Engineer: The target is the transcription elongation factor GreA/GreB C-terminal domain-containing protein from Mycobacteriaceae.

Target sequence: MPSTNGIDARDQLILDGQAVPGAWVTVSFNGDPDDTDVFQLVLPAEAKALGDTCSVECPLGKALVATHIGETRRYMTESGRSMAITVLAVDSVNPNATAGR

Starting minibinder: SNYIDRALVDLFVAKYALNEEDKRIVEEIMEFVDKLEKLSFKEAKREFREGIEKLKREGKTLLSMLLERIMEKHLGIPN

Backbone model:
């Protein structure tokens, strides 16, 4: 099989399940499969307060960059609150934008 | 029990998308939200609604919308 020439390198990392800027990441909190969230990792200039984005410069984004599906990281606030964050999925498009109920 | 933690995560994430004035206001909001942990869920929800109304009165529309979204997501649908 030839290599994936012509495919965006970012898209290839996402296909490999790696959380990189531009990826839509699904996570769970504290091992609870019912406590989940989905957001897009973005560069700081792309972050939006009312969007489903997370800047790679915020502590949550820093904890998630370069992780793979199945990995768990601890997110800690400045006040000492912490949570275990597990990567459940990494997608190139918003998984909540698909129709299908 | 952990709805406070999730609300704080959302506020912290949003902070990194705001101008400097609104960042400072969000930091104050995070301190306020942290103190809600000592209240019953019903009392915390009321305080959260009052905070939203205060932001509206001060003309902080973006931040009030942020808190409404957080309240709906983690404290139930606002009235």
């Amino acid at each position: 099989m030839p290599s994936t020439n012509g495919i965006d390198a970012r898209d290839q990392l996402i296909l490999d399940g790696q959380a990189v800027p531009g990826a839509w990441v699904t996570v769970s909190f504290n091992g609870d499969p019912d406590d989940t969230d989905v957001f897009q990792l973005v560069l700081p200039a792309e972050a939006k307060a009312l969007g489903d984005t997370c800047s790679v410069e915020c502590p949550l984004g820093k904890a998630l960059v370069a992780t793979h599906i199945g990995e768990t990281r601890r997110y800690m606030t400045e006040s000492g609150r912490s949570m275990a964050i597990t990567v459940l999925a990494v997608d190139s498009v918003n998984p909540n934008a698909t129709a299908g109920r | 029990s952990n709805y406070i933690d999730r609300a704080l995560v959302d506020l912290f994430v949003a902070k990194y998308a705001l101008n400097e004035e609104d960042k400072r206001i969000v930091e104050e909001i995070m301190e306020f939200v942290d103190k809600l942990e000592k209240l019953s869920f019903k009392e915390a929800k009321r305080e959260f609604r009052e905070g939203i109304e205060k932001l509206k009165r001060e003309g902080k529309t973006l931040l009030s919308m942020l808190l409404e979204r957080i309240m709906e997501k983690h404290l139930g649908i606002p009235n």

Analyst: Structures and outcomes are computed, not measured, with binding changes reflecting how a model scores each predicted interface.

Engineer: What does Y16M do? The binder's Tyr16, in helix 1, rests on the target's Glu57, Cys58 and Pro59.

Analyst: It ranks far lower, so the starting design stays the parent. Of those contacts, methionine keeps only Cys58, suggesting that this patch needs a broad ring to cover it.

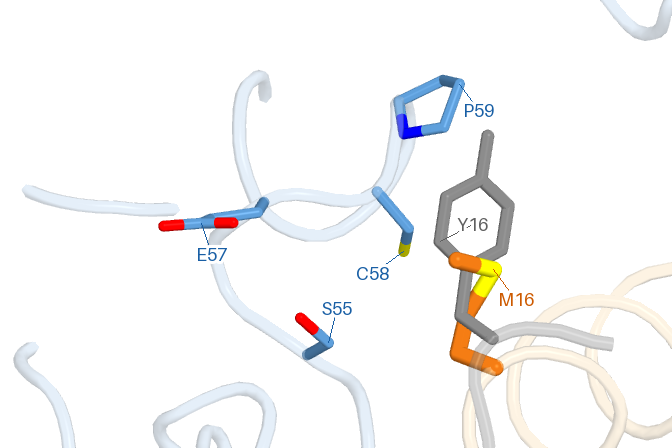
Y16M, with the old side chain gray, the new one orange, and target residues Glu57, Cys58 and Pro59 blue. Only one of the repeated predictions is pictured each time, with dashes for its possible hydrogen bonds; the text goes by what most predictions agree on, which may be fewer bonds.

Engineer: And R69N, in helix 4? The arginine forms a salt bridge with target Asp52 and hydrogen-bonds to the backbone of target Leu50.

Analyst: That is predicted to be very harmful. Asparagine only grazes Leu50 and is probably too short for either bond.

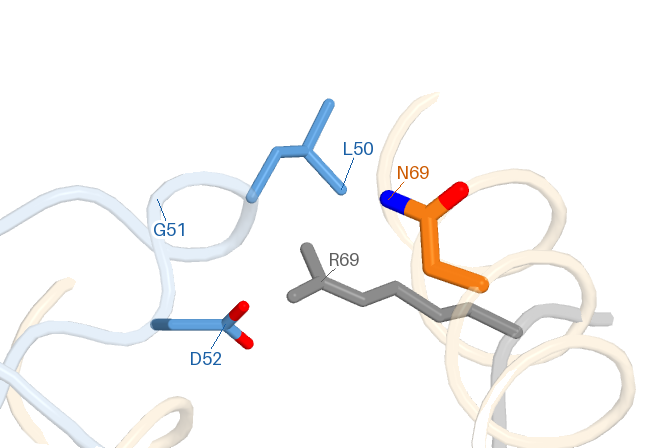
R69N beside target Leu50, Gly51 and Asp52.

Engineer: What about V13R+K35R+L75F? The binder's Val13 touches target Cys54 and Leu60, while its Lys35 and Leu75 have no stable contacts.

Analyst: This is predicted to bind better and becomes the parent. Arg13 keeps the valine's contacts and adds a hydrogen bond to the backbone of target Thr53. The other two remain off the interface, so Arg13 is the likeliest contributor, though this step doesn't isolate it.

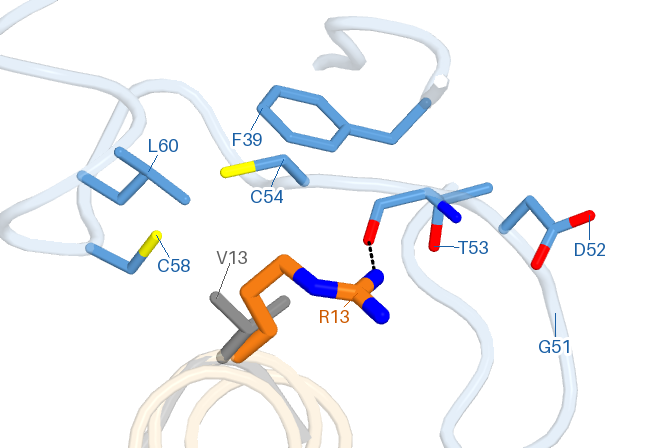
V13R among target residues including Thr53, Cys54 and Leu60.

Engineer: How does A14L+Y16P+R69K fare? On the target, these positions meet Ala49, the Glu57 to Pro59 stretch, and Leu50 and Asp52, respectively.

Analyst: It is far inferior by the score, and the binder cannot be placed reliably. Proline may disrupt helix 1, but the three effects are inseparable.

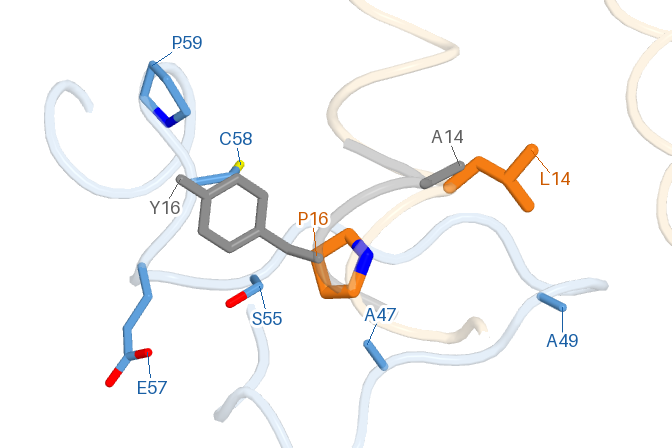
Y16P and A14L, with target Ala49, Glu57, Cys58 and Pro59.

Engineer: And A7I+F48Y+K60E? These sit in helix 1, helix 3 and a loop, none consistently touching the target.

Analyst: Together they are predicted to be harmless, but aren't kept. The new side chains also lack steady contacts, which probably explains the level result.

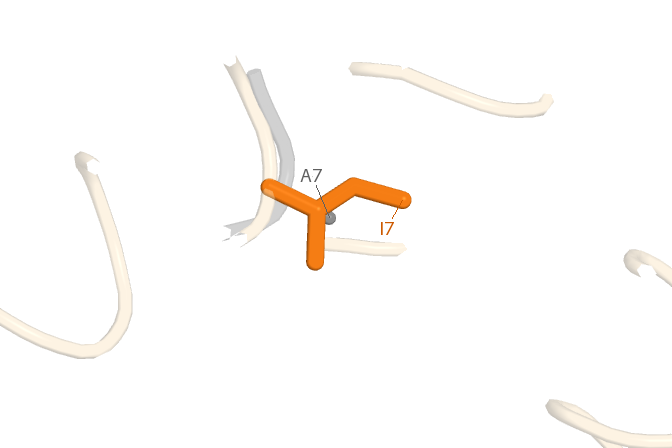
A7I, with no target residue near enough to draw.

Engineer: The binder's Met65, in helix 4, leans on target Leu50. What happens with M65D?

Analyst: It ranks about the same, and the parent stays. Aspartate still touches Leu50, and binder Arg69 now rests there too, so methionine's greasy chain seems dispensable.

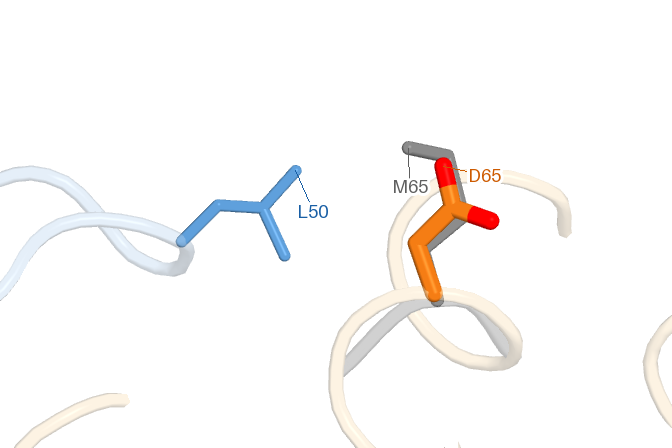
M65D next to target Leu50.

Engineer: And the opposite charge at that Leu50 contact, M65R?

Analyst: It is computed to be neutral and isn't adopted. Arginine also lies against Leu50. Tolerance of either charge suggests a partly exposed position.

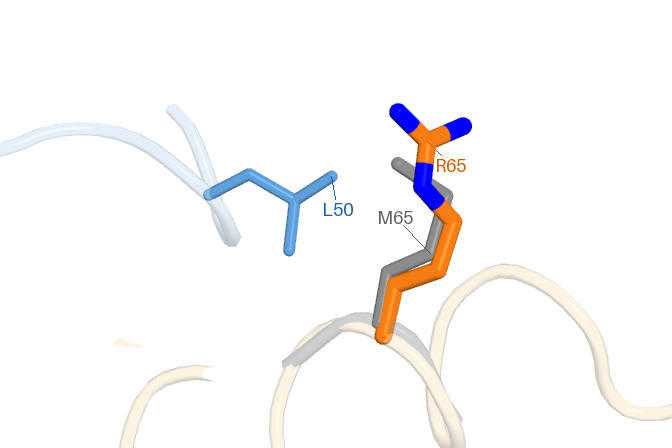
M65R next to target Leu50.

Engineer: What does R13L do? The parent's Arg13 bonds to the target's Thr53 backbone and touches its Cys54 and Leu60.

Analyst: The variant is predicted to bind worse. Leucine nestles against target Phe39, Cys54 and Leu60 but loses the hydrogen bond. Extra hydrophobic contact apparently cannot replace arginine's polar tip.

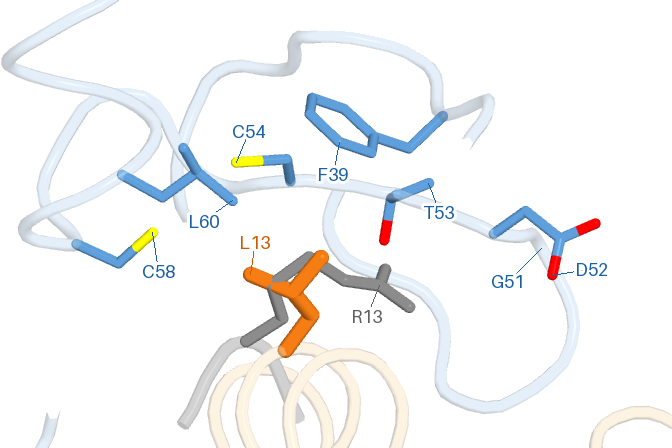
R13L with target Phe39, Thr53, Cys54 and Leu60.

Engineer: And A17Y? The binder's Ala17, ending helix 1, lies against target Ala47, Lys48 and Ala49.

Analyst: That is computed to be strongly unfavorable. No reliable arrangement of the complex emerges, perhaps because the ring is hard to fit where a methyl group sat.

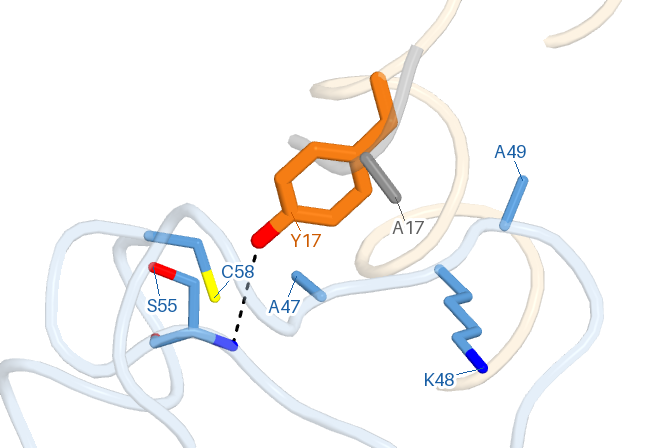
A17Y near target Ala47, Lys48 and Ala49.

Engineer: What about R13M, replacing the arginine that meets target Thr53, Cys54 and Leu60?

Analyst: It ranks far lower. The binder sits differently, and its Met13 has no lasting target contact. Losing the polar tip may contribute, but valine and leucine lack it too, so the size of the drop is unexplained.

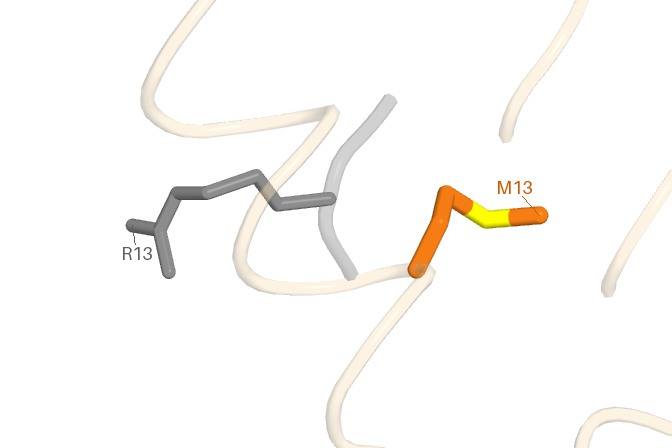
R13M, with the old binder laid onto the new pose and no target residue near enough to draw.

Engineer: And M65E, at the methionine touching target Leu50?

Analyst: By the score it is level with the parent, which stays. Glutamate keeps the contact, although binder Arg69 loses its salt bridge to target Asp52. That bridge alone may therefore not explain Arg69's value.

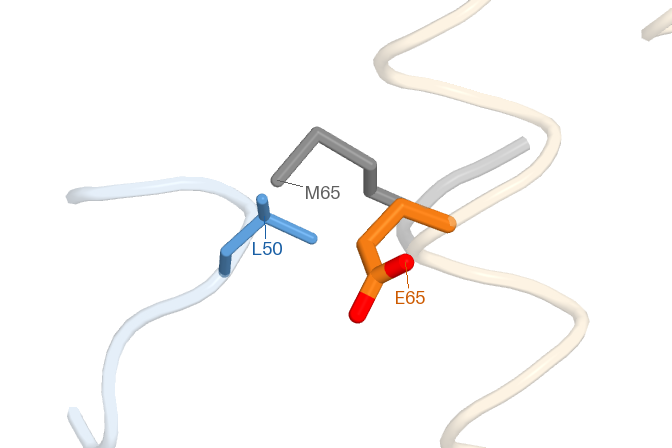
M65E next to target Leu50.

Engineer: How about F12E, in helix 1? The phenylalanine lies against target Pro59, Tyr75 and Glu78.

Analyst: It is far superior by the score and becomes the parent. Glu12 touches target Pro59, Thr77 and Glu78 and hydrogen-bonds to the Glu78 backbone, while binder Arg13 gains a salt bridge with target Asp37. These bonds plausibly outweigh repulsion between the two glutamates.

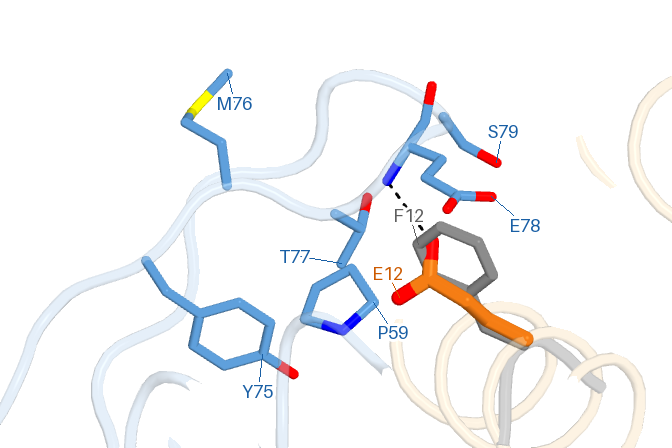
F12E with target Pro59, Tyr75, Thr77 and Glu78.

Engineer: What does D5T do? The binder's Asp5, early in helix 1, touches target Met83 and forms a salt bridge with target Arg81.

Analyst: The substitution is predicted to be harmless, but isn't carried forward. Threonine touches both residues and hydrogen-bonds to Arg81, which seems to compensate for the lost charge pair.

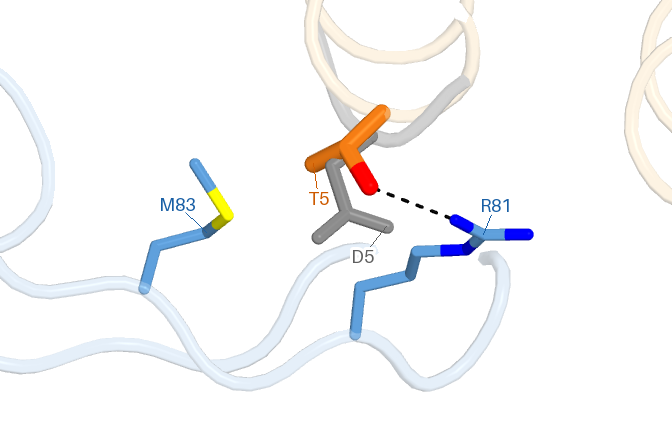
D5T beside target Arg81 and Met83.

Engineer: And L8Y+D10H+A17Y? The leucine touches target Arg81, the aspartate lies near like-charged target Asp37, and the alanine meets target Ala47 to Ala49.

Analyst: The combination is predicted to bind much worse. Binder Tyr8 hydrogen-bonds to target Ser79, and binder Tyr17 to the target backbone at Thr53 and Ser55, while the histidine has no steady partner. Contacts from binder Asn2, Ala14 and Tyr16 are lost. Given A17Y's result alone, its bulk is a plausible cause despite the new bonds.

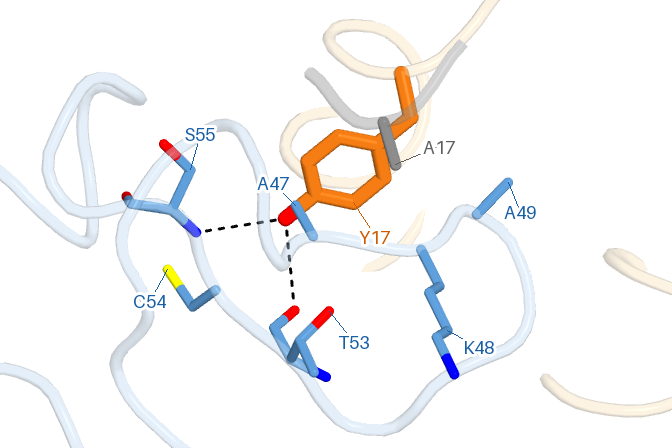
A17Y with target Ala47, Lys48, Ala49, Thr53 and Ser55.

Engineer: What about D5N+A14L+E37D? The binder's Asp5 and its helix 2 residue Glu37 both pair with target Arg81, and the alanine touches target Ala49.

Analyst: This step is computed to be unfavorable. Asparagine hydrogen-bonds to Arg81 and leucine still meets Ala49, but the shorter acid at position 37 loses contact. Giving up both salt bridges may cost more than giving up one, though leucine could also contribute.

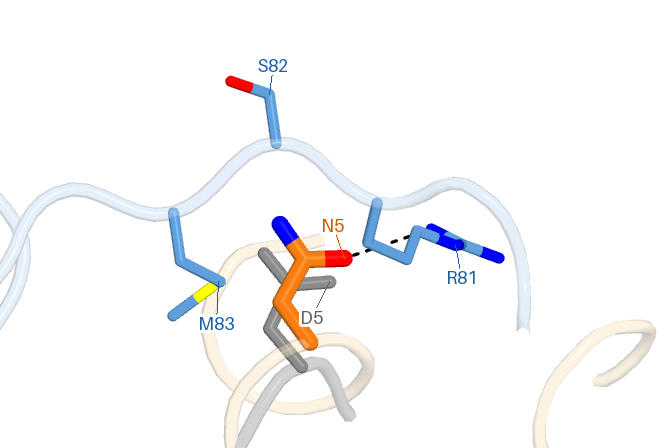
D5N beside target Arg81, Ser82 and Met83.

Engineer: And I4A? The binder's Ile4, in helix 1, only brushes target Arg81.

Analyst: It ranks lower. Alanine brushes Arg81 too, so local contacts don't explain it. Binder Asn2 and Arg13 lose their bonds to target Asp35 and Asp37, respectively, hinting at a shifted helix.

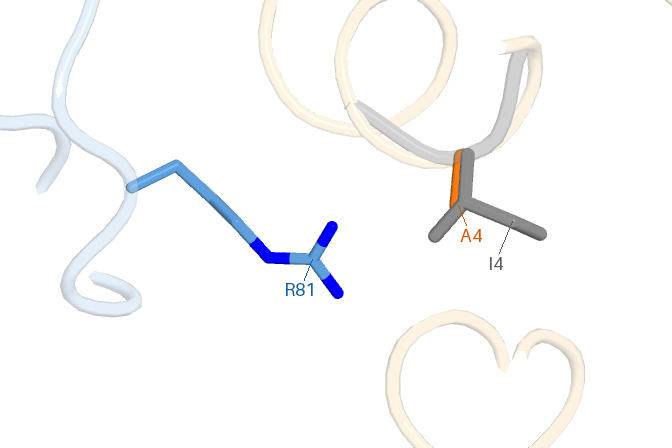
I4A near target Arg81.

Engineer: How does R6H+Y16Q+K73H fare? Binder Arg6 touches target Phe29 and pairs with target Asp35 and Asp37, the latter shared with binder Lys73. The tyrosine covers target Glu57 to Pro59 and bonds to target Glu78.

Analyst: It is predicted to be very harmful. Binder His6 hydrogen-bonds to Asp35, but neither histidine forms a salt bridge, and glutamine rests only on target Ser55 and Cys58. Lost charge pairing and lost ring coverage probably both matter.

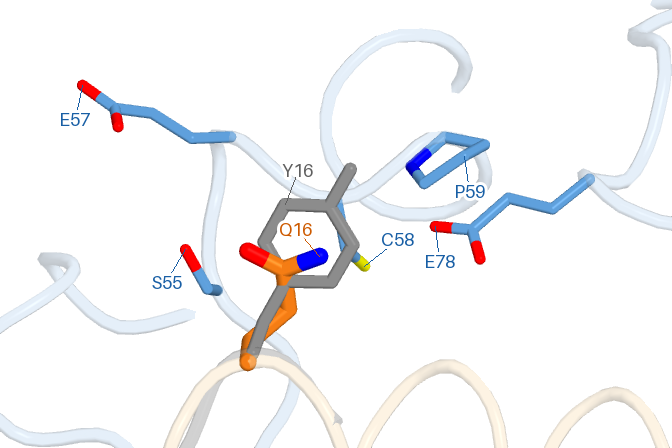
Y16Q with target Ser55, Glu57, Cys58, Pro59 and Glu78.

Engineer: Which design is best overall?

Analyst: The one carrying F12E+V13R+K35R+L75F, which is predicted to bind far better than the start.

Its sequence: SNYIDRALVDLERAKYALNEEDKRIVEEIMEFVDRLEKLSFKEAKREFREGIEKLKREGKTLLSMLLERIMEKHFGIPN

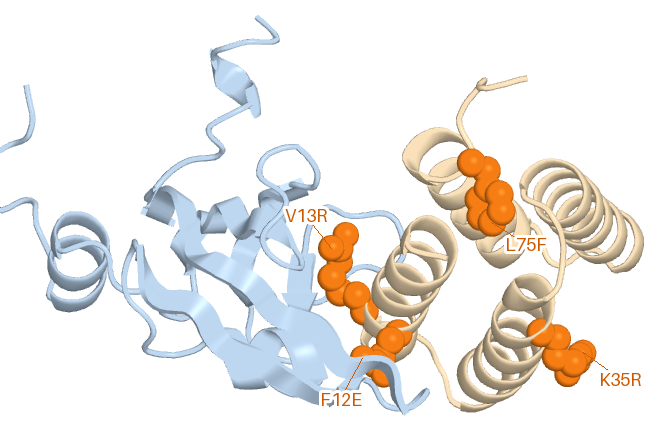
The final complex, with the target pale blue, the binder pale orange, and side chains that differ from the start as orange spheres.

Engineer: What does this target want from a binder?

Analyst: The predictions favor a helix 1 whose long polar side chains both pack and bond to the target backbone: glutamate at 12 and arginine at 13. They also favor tyrosine at 16 over target Pro59, a small alanine at 17, and arginine at 69 reaching target Leu50 from helix 4. Complementary charges appear useful, though the evidence comes from combined substitutions: binder Arg6 and Lys73 face the target's aspartates, and binder Asp5 and Glu37 face its Arg81.

Binder position 65 tolerates either charge, and position 5 accepts threonine. The predictions argue against purely hydrophobic residues at 13, removing the ring at 16, bulk at 17, and shortening Arg69 or even the lightly contacting Ile4.